User: How can a helical minibinder grip a surface of strands and loops where nonpolar side chains, which favor burial, lie among charges that need water or a partner? The target is a YwqK family antitoxin from Brumimicrobium.

Target: MKKYLFLVLILMVFTACSEEEKPKRPEVKMEYRPLVTEDDNGKYMEWYPGHKQLKMTGRNNKNGERVGIWKYYSERGVELSITVYNNGLRDGHTVVKYPNGAVHYSGEYLNDEPIGVWKFYNEEGQLIDTKDYSNL

Starting binder: MEEFIRELERVENSPDISPALSLIVSLLMHIARRIQRDELSLDEIEFFIYELEEYKRQLERKKEKEGVRLVRAGISILMEAWARKDYQ

Predicted complex (target, then binder):
Amino acid sequence: MKKYLFLVLILMVFTACSEEEKPKRPEVKMEYRPLVTEDDNGKYMEWYPGHKQLKMTGRNNKNGERVGIWKYYSERGVELSITVYNNGLRDGHTVVKYPNGAVHYSGEYLNDEPIGVWKFYNEEGQLIDTKDYSNL
Amino acid sequence: MEEFIRELERVENSPDISPALSLIVSLLMHIARRIQRDELSLDEIEFFIYELEEYKRQLERKKEKEGVRLVRAGISILMEAWARKDYQ
Repeated sequence: MKKYLFLVLILMVFTACSEEEKPKRPEVKMEYRPLVTEDDNGKYMEWYPGHKQLKMTGRNNKNGERVGIWKYYSERGVELSITVYNNGLRDGHTVVKYPNGAVHYSGEYLNDEPIGVWKFYNEEGQLIDTKDYSNL
Repeated sequence: MEEFIRELERVENSPDISPALSLIVSLLMHIARRIQRDELSLDEIEFFIYELEEYKRQLERKKEKEGVRLVRAGISILMEAWARKDYQ
């Protein structure tokens, strides 16, 4: 049972946290589905035309700034990238893939600036370049 | 992966390891072993990435350099696991 109890508790807090007084929306909407929505908890969702496939999702803070994990998808539903944001800036790790799902590049940002070692791959999964931003 | 686990074992066995660093090593070891056993879903991997990035920021504010180094390595391992999971 306890294999990740600590992190599970954090997850439960995260999913419940930032709940605020929500604006009243008494109106019942008929079949209106905009391609971009954001709920009262800052959950952002953007869809490809047709509402069959999610294009991008993440969370915004109360100032409209990106925070946490943001994901992009292909029209076929392949998760193409994951990037961590804080206070509207890329701040944390990122992995970006080719459409075939192989990693294109990975690295880390600090306030939108690349830091540390970045790795670049070809579509066959072979490492083809590295760039070291350490001590710059 | 095996190099990361060996590094965690080395730090864990340090004679003067702080309680804070010991907790970090225990958490990261647990995560690494679950990745090796393919026991984490995509949602769980993403949850750990999010939580460890926040934890890294806390450690950076406290200038806990060894903890930051280990947590960054752990996040990289989780990102690799995330990338592989989509091919199943």

Model: The 88-residue binder starts with helices 3 and 4 against that surface, mixing nonpolar packing with salt bridges and hydrogen bonds. All structures and binding outcomes here are computed, not measured. Each step is compared with the current lead, the best design so far.

User: Binder Glu46, on helix 3, packs against target Lys71 and forms a salt bridge with it, close to target Glu79. What does E46L do?

Model: It is predicted to impair binding. No reliable pose emerges, perhaps because leucine cannot pair with the lysine's charge.

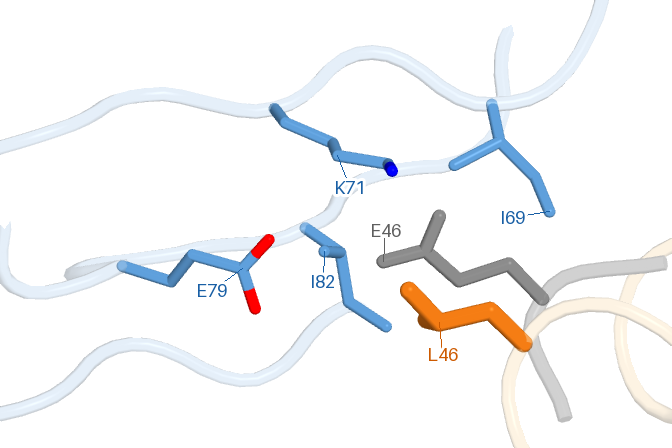
E46L, with the old side chain gray, the new one orange, and target Ile69, Lys71, Glu79 and Ile82 blue. The close-ups each come from a single predicted structure, whose polar contacts are dashed; the discussion ignores those that don't recur across predictions.

User: On helix 4, binder Trp82 hydrogen-bonds to target Glu79 and lies against it, Ser81, Ile82, Val95 and Lys97. What about W82R?

Model: This mutation is computed to be unfavorable, and the binder's placement becomes uncertain. Flexible arginine probably cannot replace the broad indole ring.

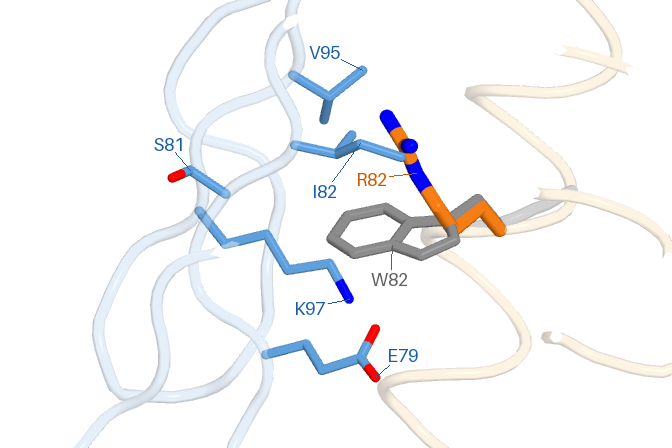
W82R laid onto the earlier pose, with target Glu79, Ser81, Ile82, Val95 and Lys97.

User: E54D shortens a helix 3 residue with no steady target contact. Does that matter?

Model: It is predicted to impair binding, leaving no dependable pose. Contacts do not explain this, though aspartate generally suits helices less well.

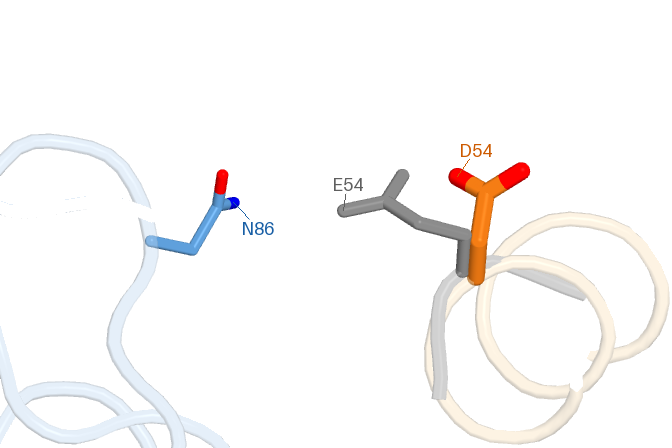
E54D with target Asn86.

User: Binder Tyr87, on helix 4, rests on target loop residues Gly101 and Ala102. How does Y87R fare?

Model: The computed effect is unfavorable, with the complex poorly defined. A positive charge may be unwelcome beside this loop.

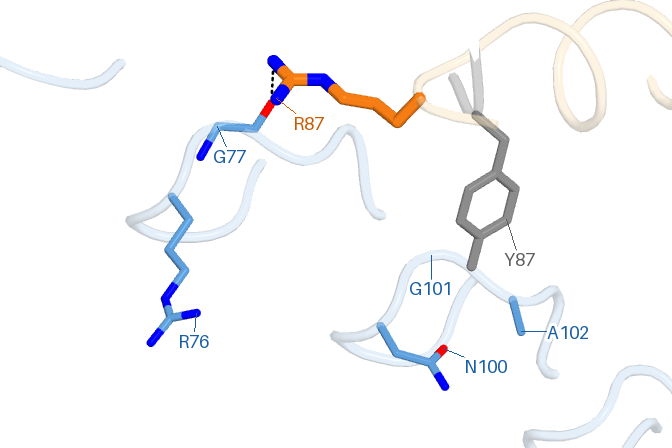
Y87R with target Arg76, Gly77, Asn100, Gly101 and Ala102.

User: Binder Glu80, on helix 4, has no consistent target partner. What happens with E80M?

Model: It is predicted to improve binding greatly and becomes the current lead. Met80 settles against target Val103, while binder Trp82 loses its hydrogen bond to target Glu79 and its contact with Val95. Replacing a charge beside a nonpolar patch probably makes burial easier.

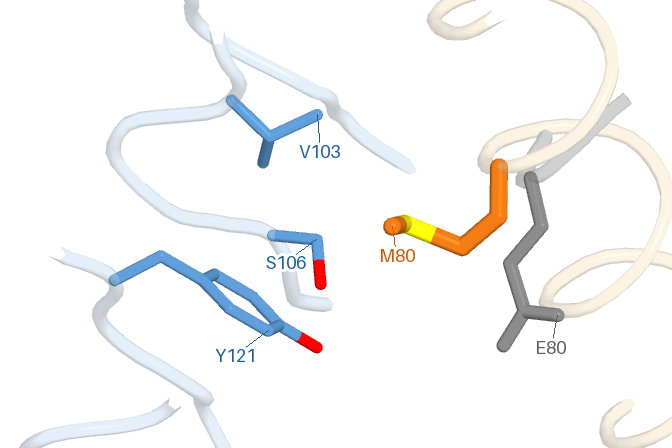
E80M with target Val103, Ser106 and Tyr121.

User: Binder Tyr87 now leans on target Ala102. What does Y87N do?

Model: Predicted binding is essentially unchanged, so tyrosine stays. Asn87 only grazes target Gly101, suggesting that the ring is dispensable in this background.

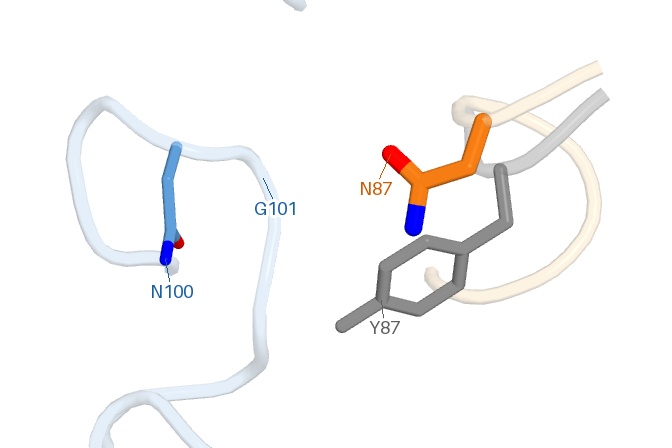
Y87N with target Asn100 and Gly101, the old binder laid onto the new pose.

User: Binder Ala83, on helix 4, lightly brushes target Val95, Lys97, Gly101 and Val103. And A83N?

Model: That step is computed to be strongly unfavorable, with no trustworthy placement. A larger, polar side chain may crowd this partly nonpolar space.

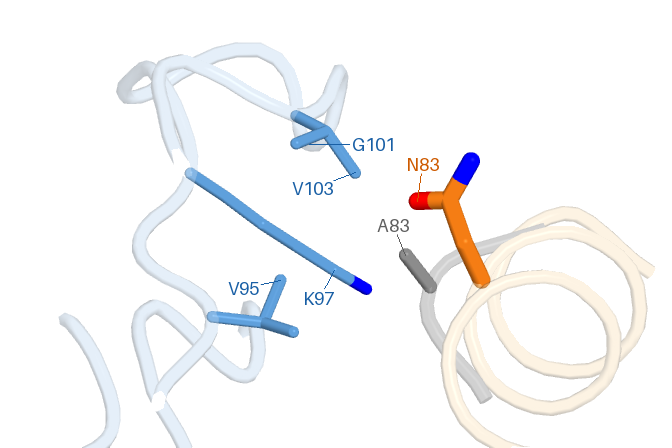
A83N with target Val95, Lys97, Gly101 and Val103.

User: Returning to binder Glu46, the partner of target Lys71, what about E46P?

Model: Proline is predicted to impair binding severely, and the pose is unresolved. Like leucine, it gives up the charge pair, and it may also distort helix 3.

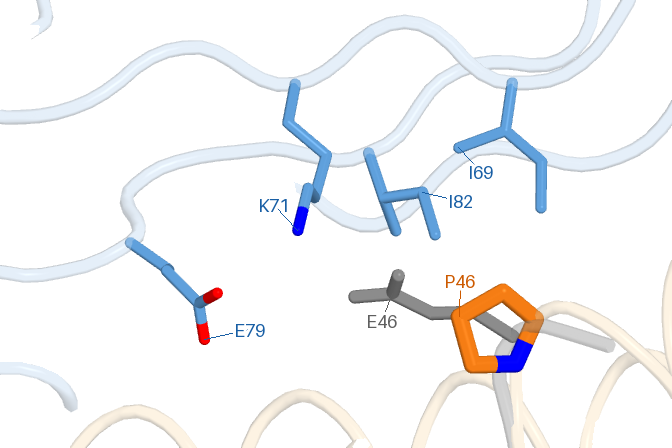
E46P laid onto the earlier pose, with target Ile69, Lys71, Glu79 and Ile82.

User: In the current lead, Trp82 covers target Glu79, Ser81, Ile82 and Lys97. How does W82Y compare?

Model: It is computed to be highly unfavorable and yields no convincing complex. Together with the arginine result, this suggests that tryptophan's size and shape matter beyond aromaticity alone.

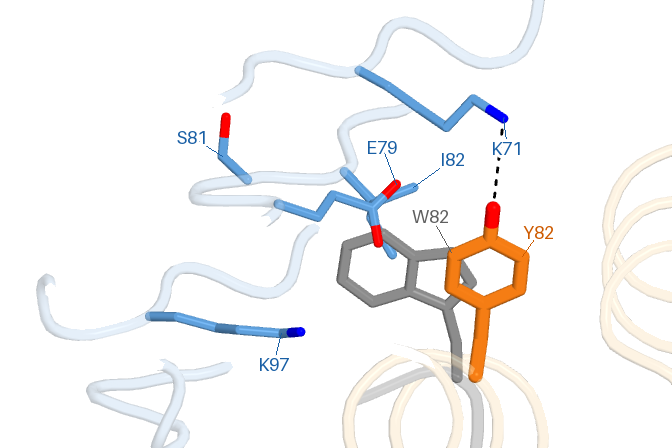
W82Y with target Lys71, Glu79, Ser81, Ile82 and Lys97.

User: Binder Asp86, on helix 4, forms a salt bridge with target Lys97 and sits near target Glu79. What follows from D86A?

Model: The mutation is computed to be favorable and joins E80M in the current lead. Ala86 packs against target Glu79. Relieving repulsion between the two acids plausibly outweighs the lost bridge.

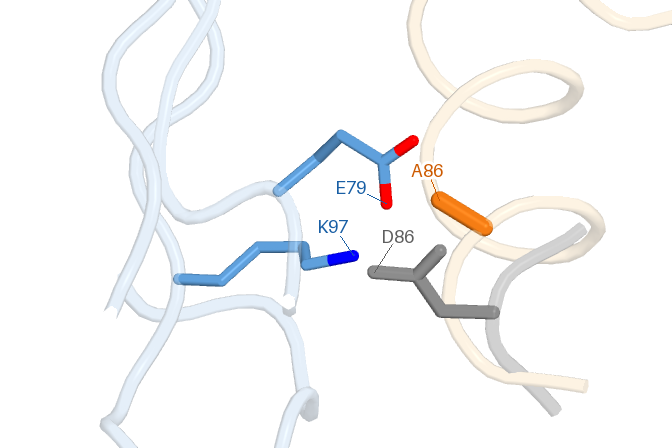
D86A with target Glu79 and Lys97, the old binder laid onto the new pose.

User: On helix 3, binder Arg57 contacts target Asn86 and engages target Asp91 through a salt bridge and a hydrogen bond to its backbone. What about R57V?

Model: Valine is predicted to impair binding sharply. The docking becomes uncertain, probably because a short, nonpolar side chain can supply neither polar interaction.

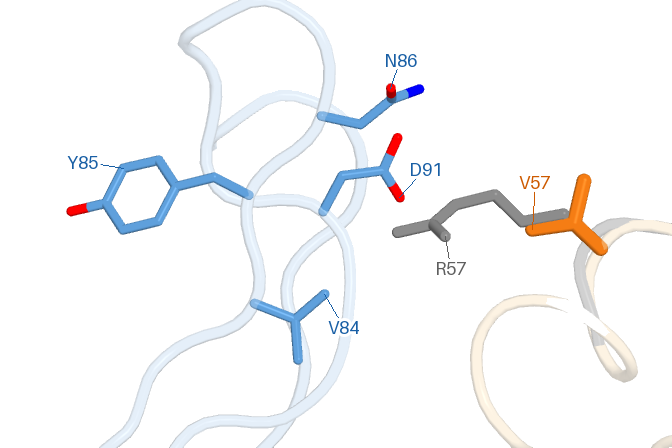
R57V with target Val84, Tyr85, Asn86 and Asp91.

User: Binder Glu53, also on helix 3, lies against target Val84 and Gly92, near Glu108, and hydrogen-bonds to the backbone and side chain of target His93. What does E53N do?

Model: The computed result is very unfavorable, with no well-defined pose. Asparagine may be too short to preserve those hydrogen bonds, and it lacks the charge that strengthens them.

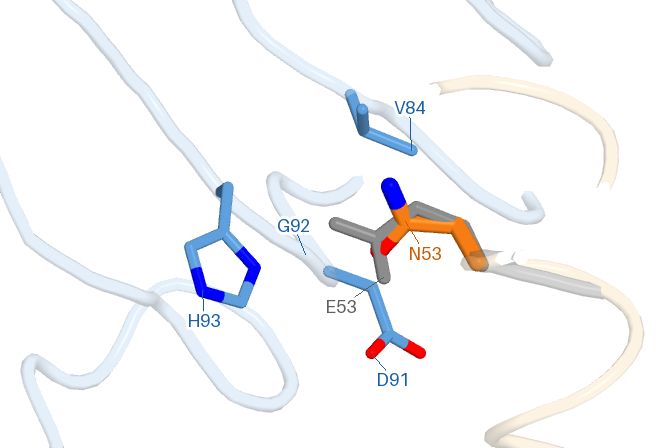
E53N with target Val84, Asp91, Gly92 and His93.

User: Binder Met80 touches target Val103. How does M80D fare?

Model: This step is predicted to impair binding greatly, and the binder cannot be placed reliably. Both acids rank well below methionine here, suggesting that the patch disfavors negative charge.

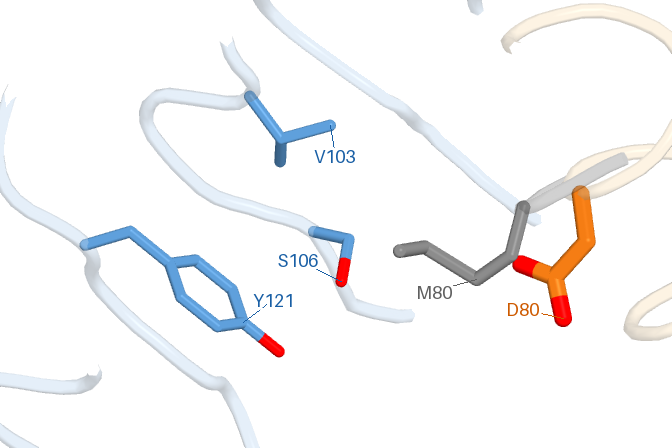
M80D with target Val103, Ser106 and Tyr121.

User: Binder Glu60, on helix 3, makes no persistent target contact. What about E60R?

Model: It is predicted to improve binding and is carried forward. Arg60 forms a salt bridge with target Glu108, so exchanging an acid for a complementary charge probably helps. Elsewhere, binder Arg72 gains packing against target His93 and Glu108, while binder Tyr50 loses contact with target Ile69.

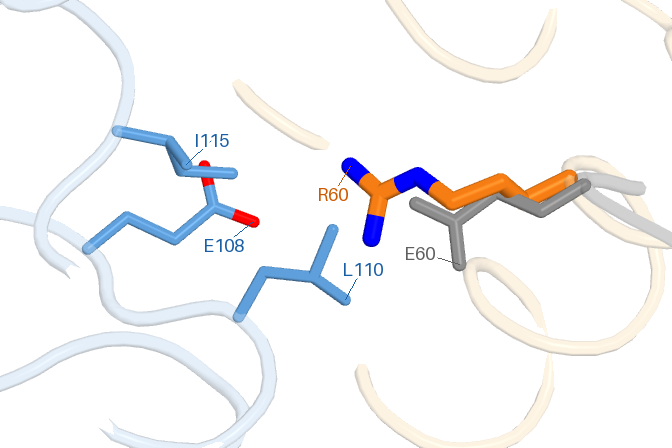
E60R with target Glu108, Leu110 and Ile115.

User: And R60W, replacing that new partner of target Glu108?

Model: The change is computed to be roughly neutral, so arginine remains. Trp60 rests on target Ile115. Packing may compensate for the lost bridge, or removing glutamate may be the benefit both residues share.

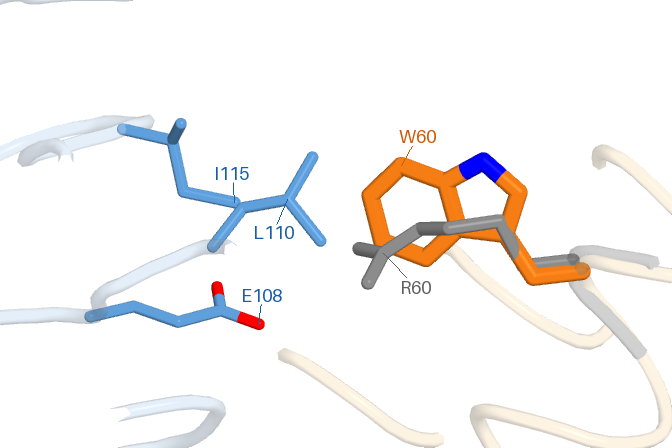
R60W with target Glu108, Leu110 and Ile115.

User: Binder Ser22, on helix 2, has no regular contact with the target. What does S22D do?

Model: Predicted binding stays about level, and serine is kept. Aspartate finds no steady partner either, which may explain the indifference.

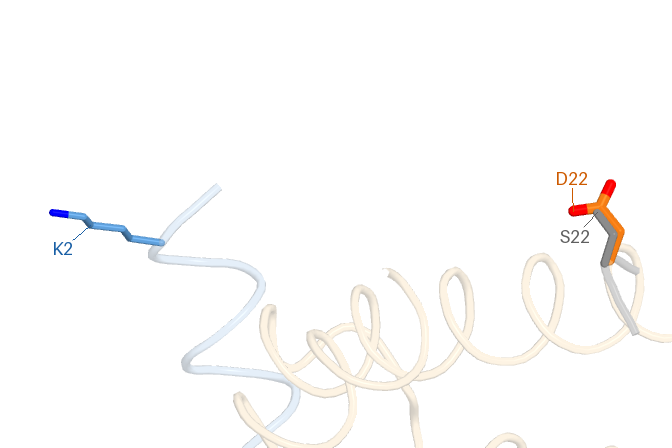
S22D with target Lys2.

User: On helix 4, binder Arg72 packs against target His93 and Glu108, hydrogen-bonding to the histidine through its own backbone and forming a salt bridge with the glutamate. What about R72S?

Model: Little change is predicted, and the current lead stands. Ser72 keeps the backbone bond and adds hydrogen bonds to both residues. Binder Lys56 also gains a hydrogen bond to target His93, and binder Arg60 meets target Leu110. These contacts may offset the losses.

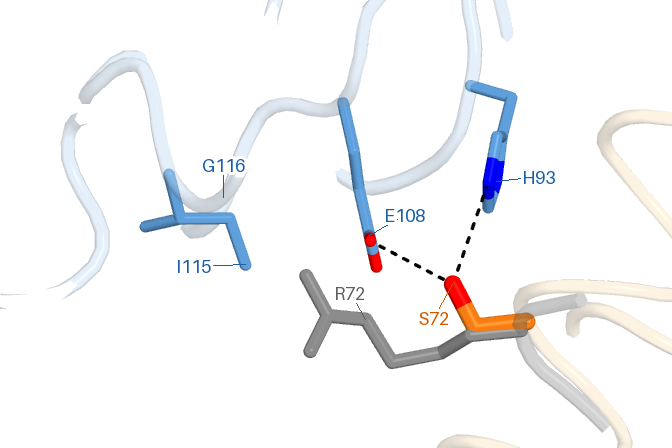
R72S with target His93, Glu108, Ile115 and Gly116.

User: Which design ranks highest, and what does this target want?

Model: The design carrying E60R, E80M and D86A is predicted to bind far better than the start, with a confidently modelled interface.

Best design: MEEFIRELERVENSPDISPALSLIVSLLMHIARRIQRDELSLDEIEFFIYELEEYKRQLRRKKEKEGVRLVRAGISILMMAWARKAYQ

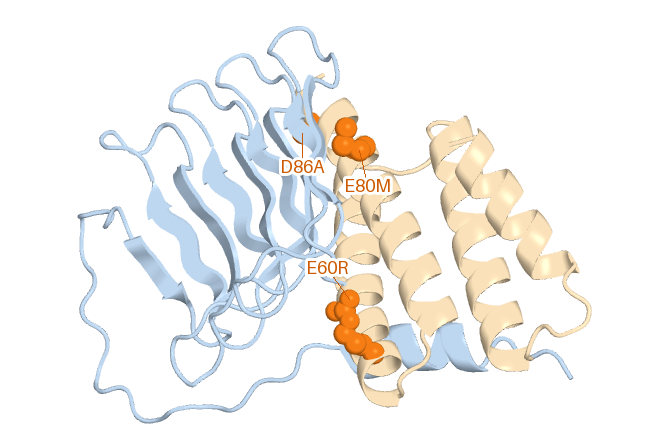
The whole complex, with the target pale blue, the binder pale orange, and the side chains changed by E60R, E80M and D86A as orange spheres.

On binder helix 3, the predictions favor long, charged side chains with specific target partners: Glu46 for Lys71, Glu53 for His93, and Arg57 for Asp91. Binder Lys56 and Arg60 pair with target Glu108, although tryptophan serves about as well at position 60.

On helix 4, they favor tryptophan at 82, alanine at 83 and 86, and methionine at 80, even though Met80 shows no steady contact in the final model. Binder Ile75, Ser76 and Met79 also meet target His93, but no mutation tests them. Position 72 tolerates serine, and 87 tolerates asparagine.

The predictions argue against acids at binder positions 60, 80 and 86, aspartate at 54, asparagine at 83 and arginine at 87, and against giving up the charges at 46, 53 and 57 or the indole at 82.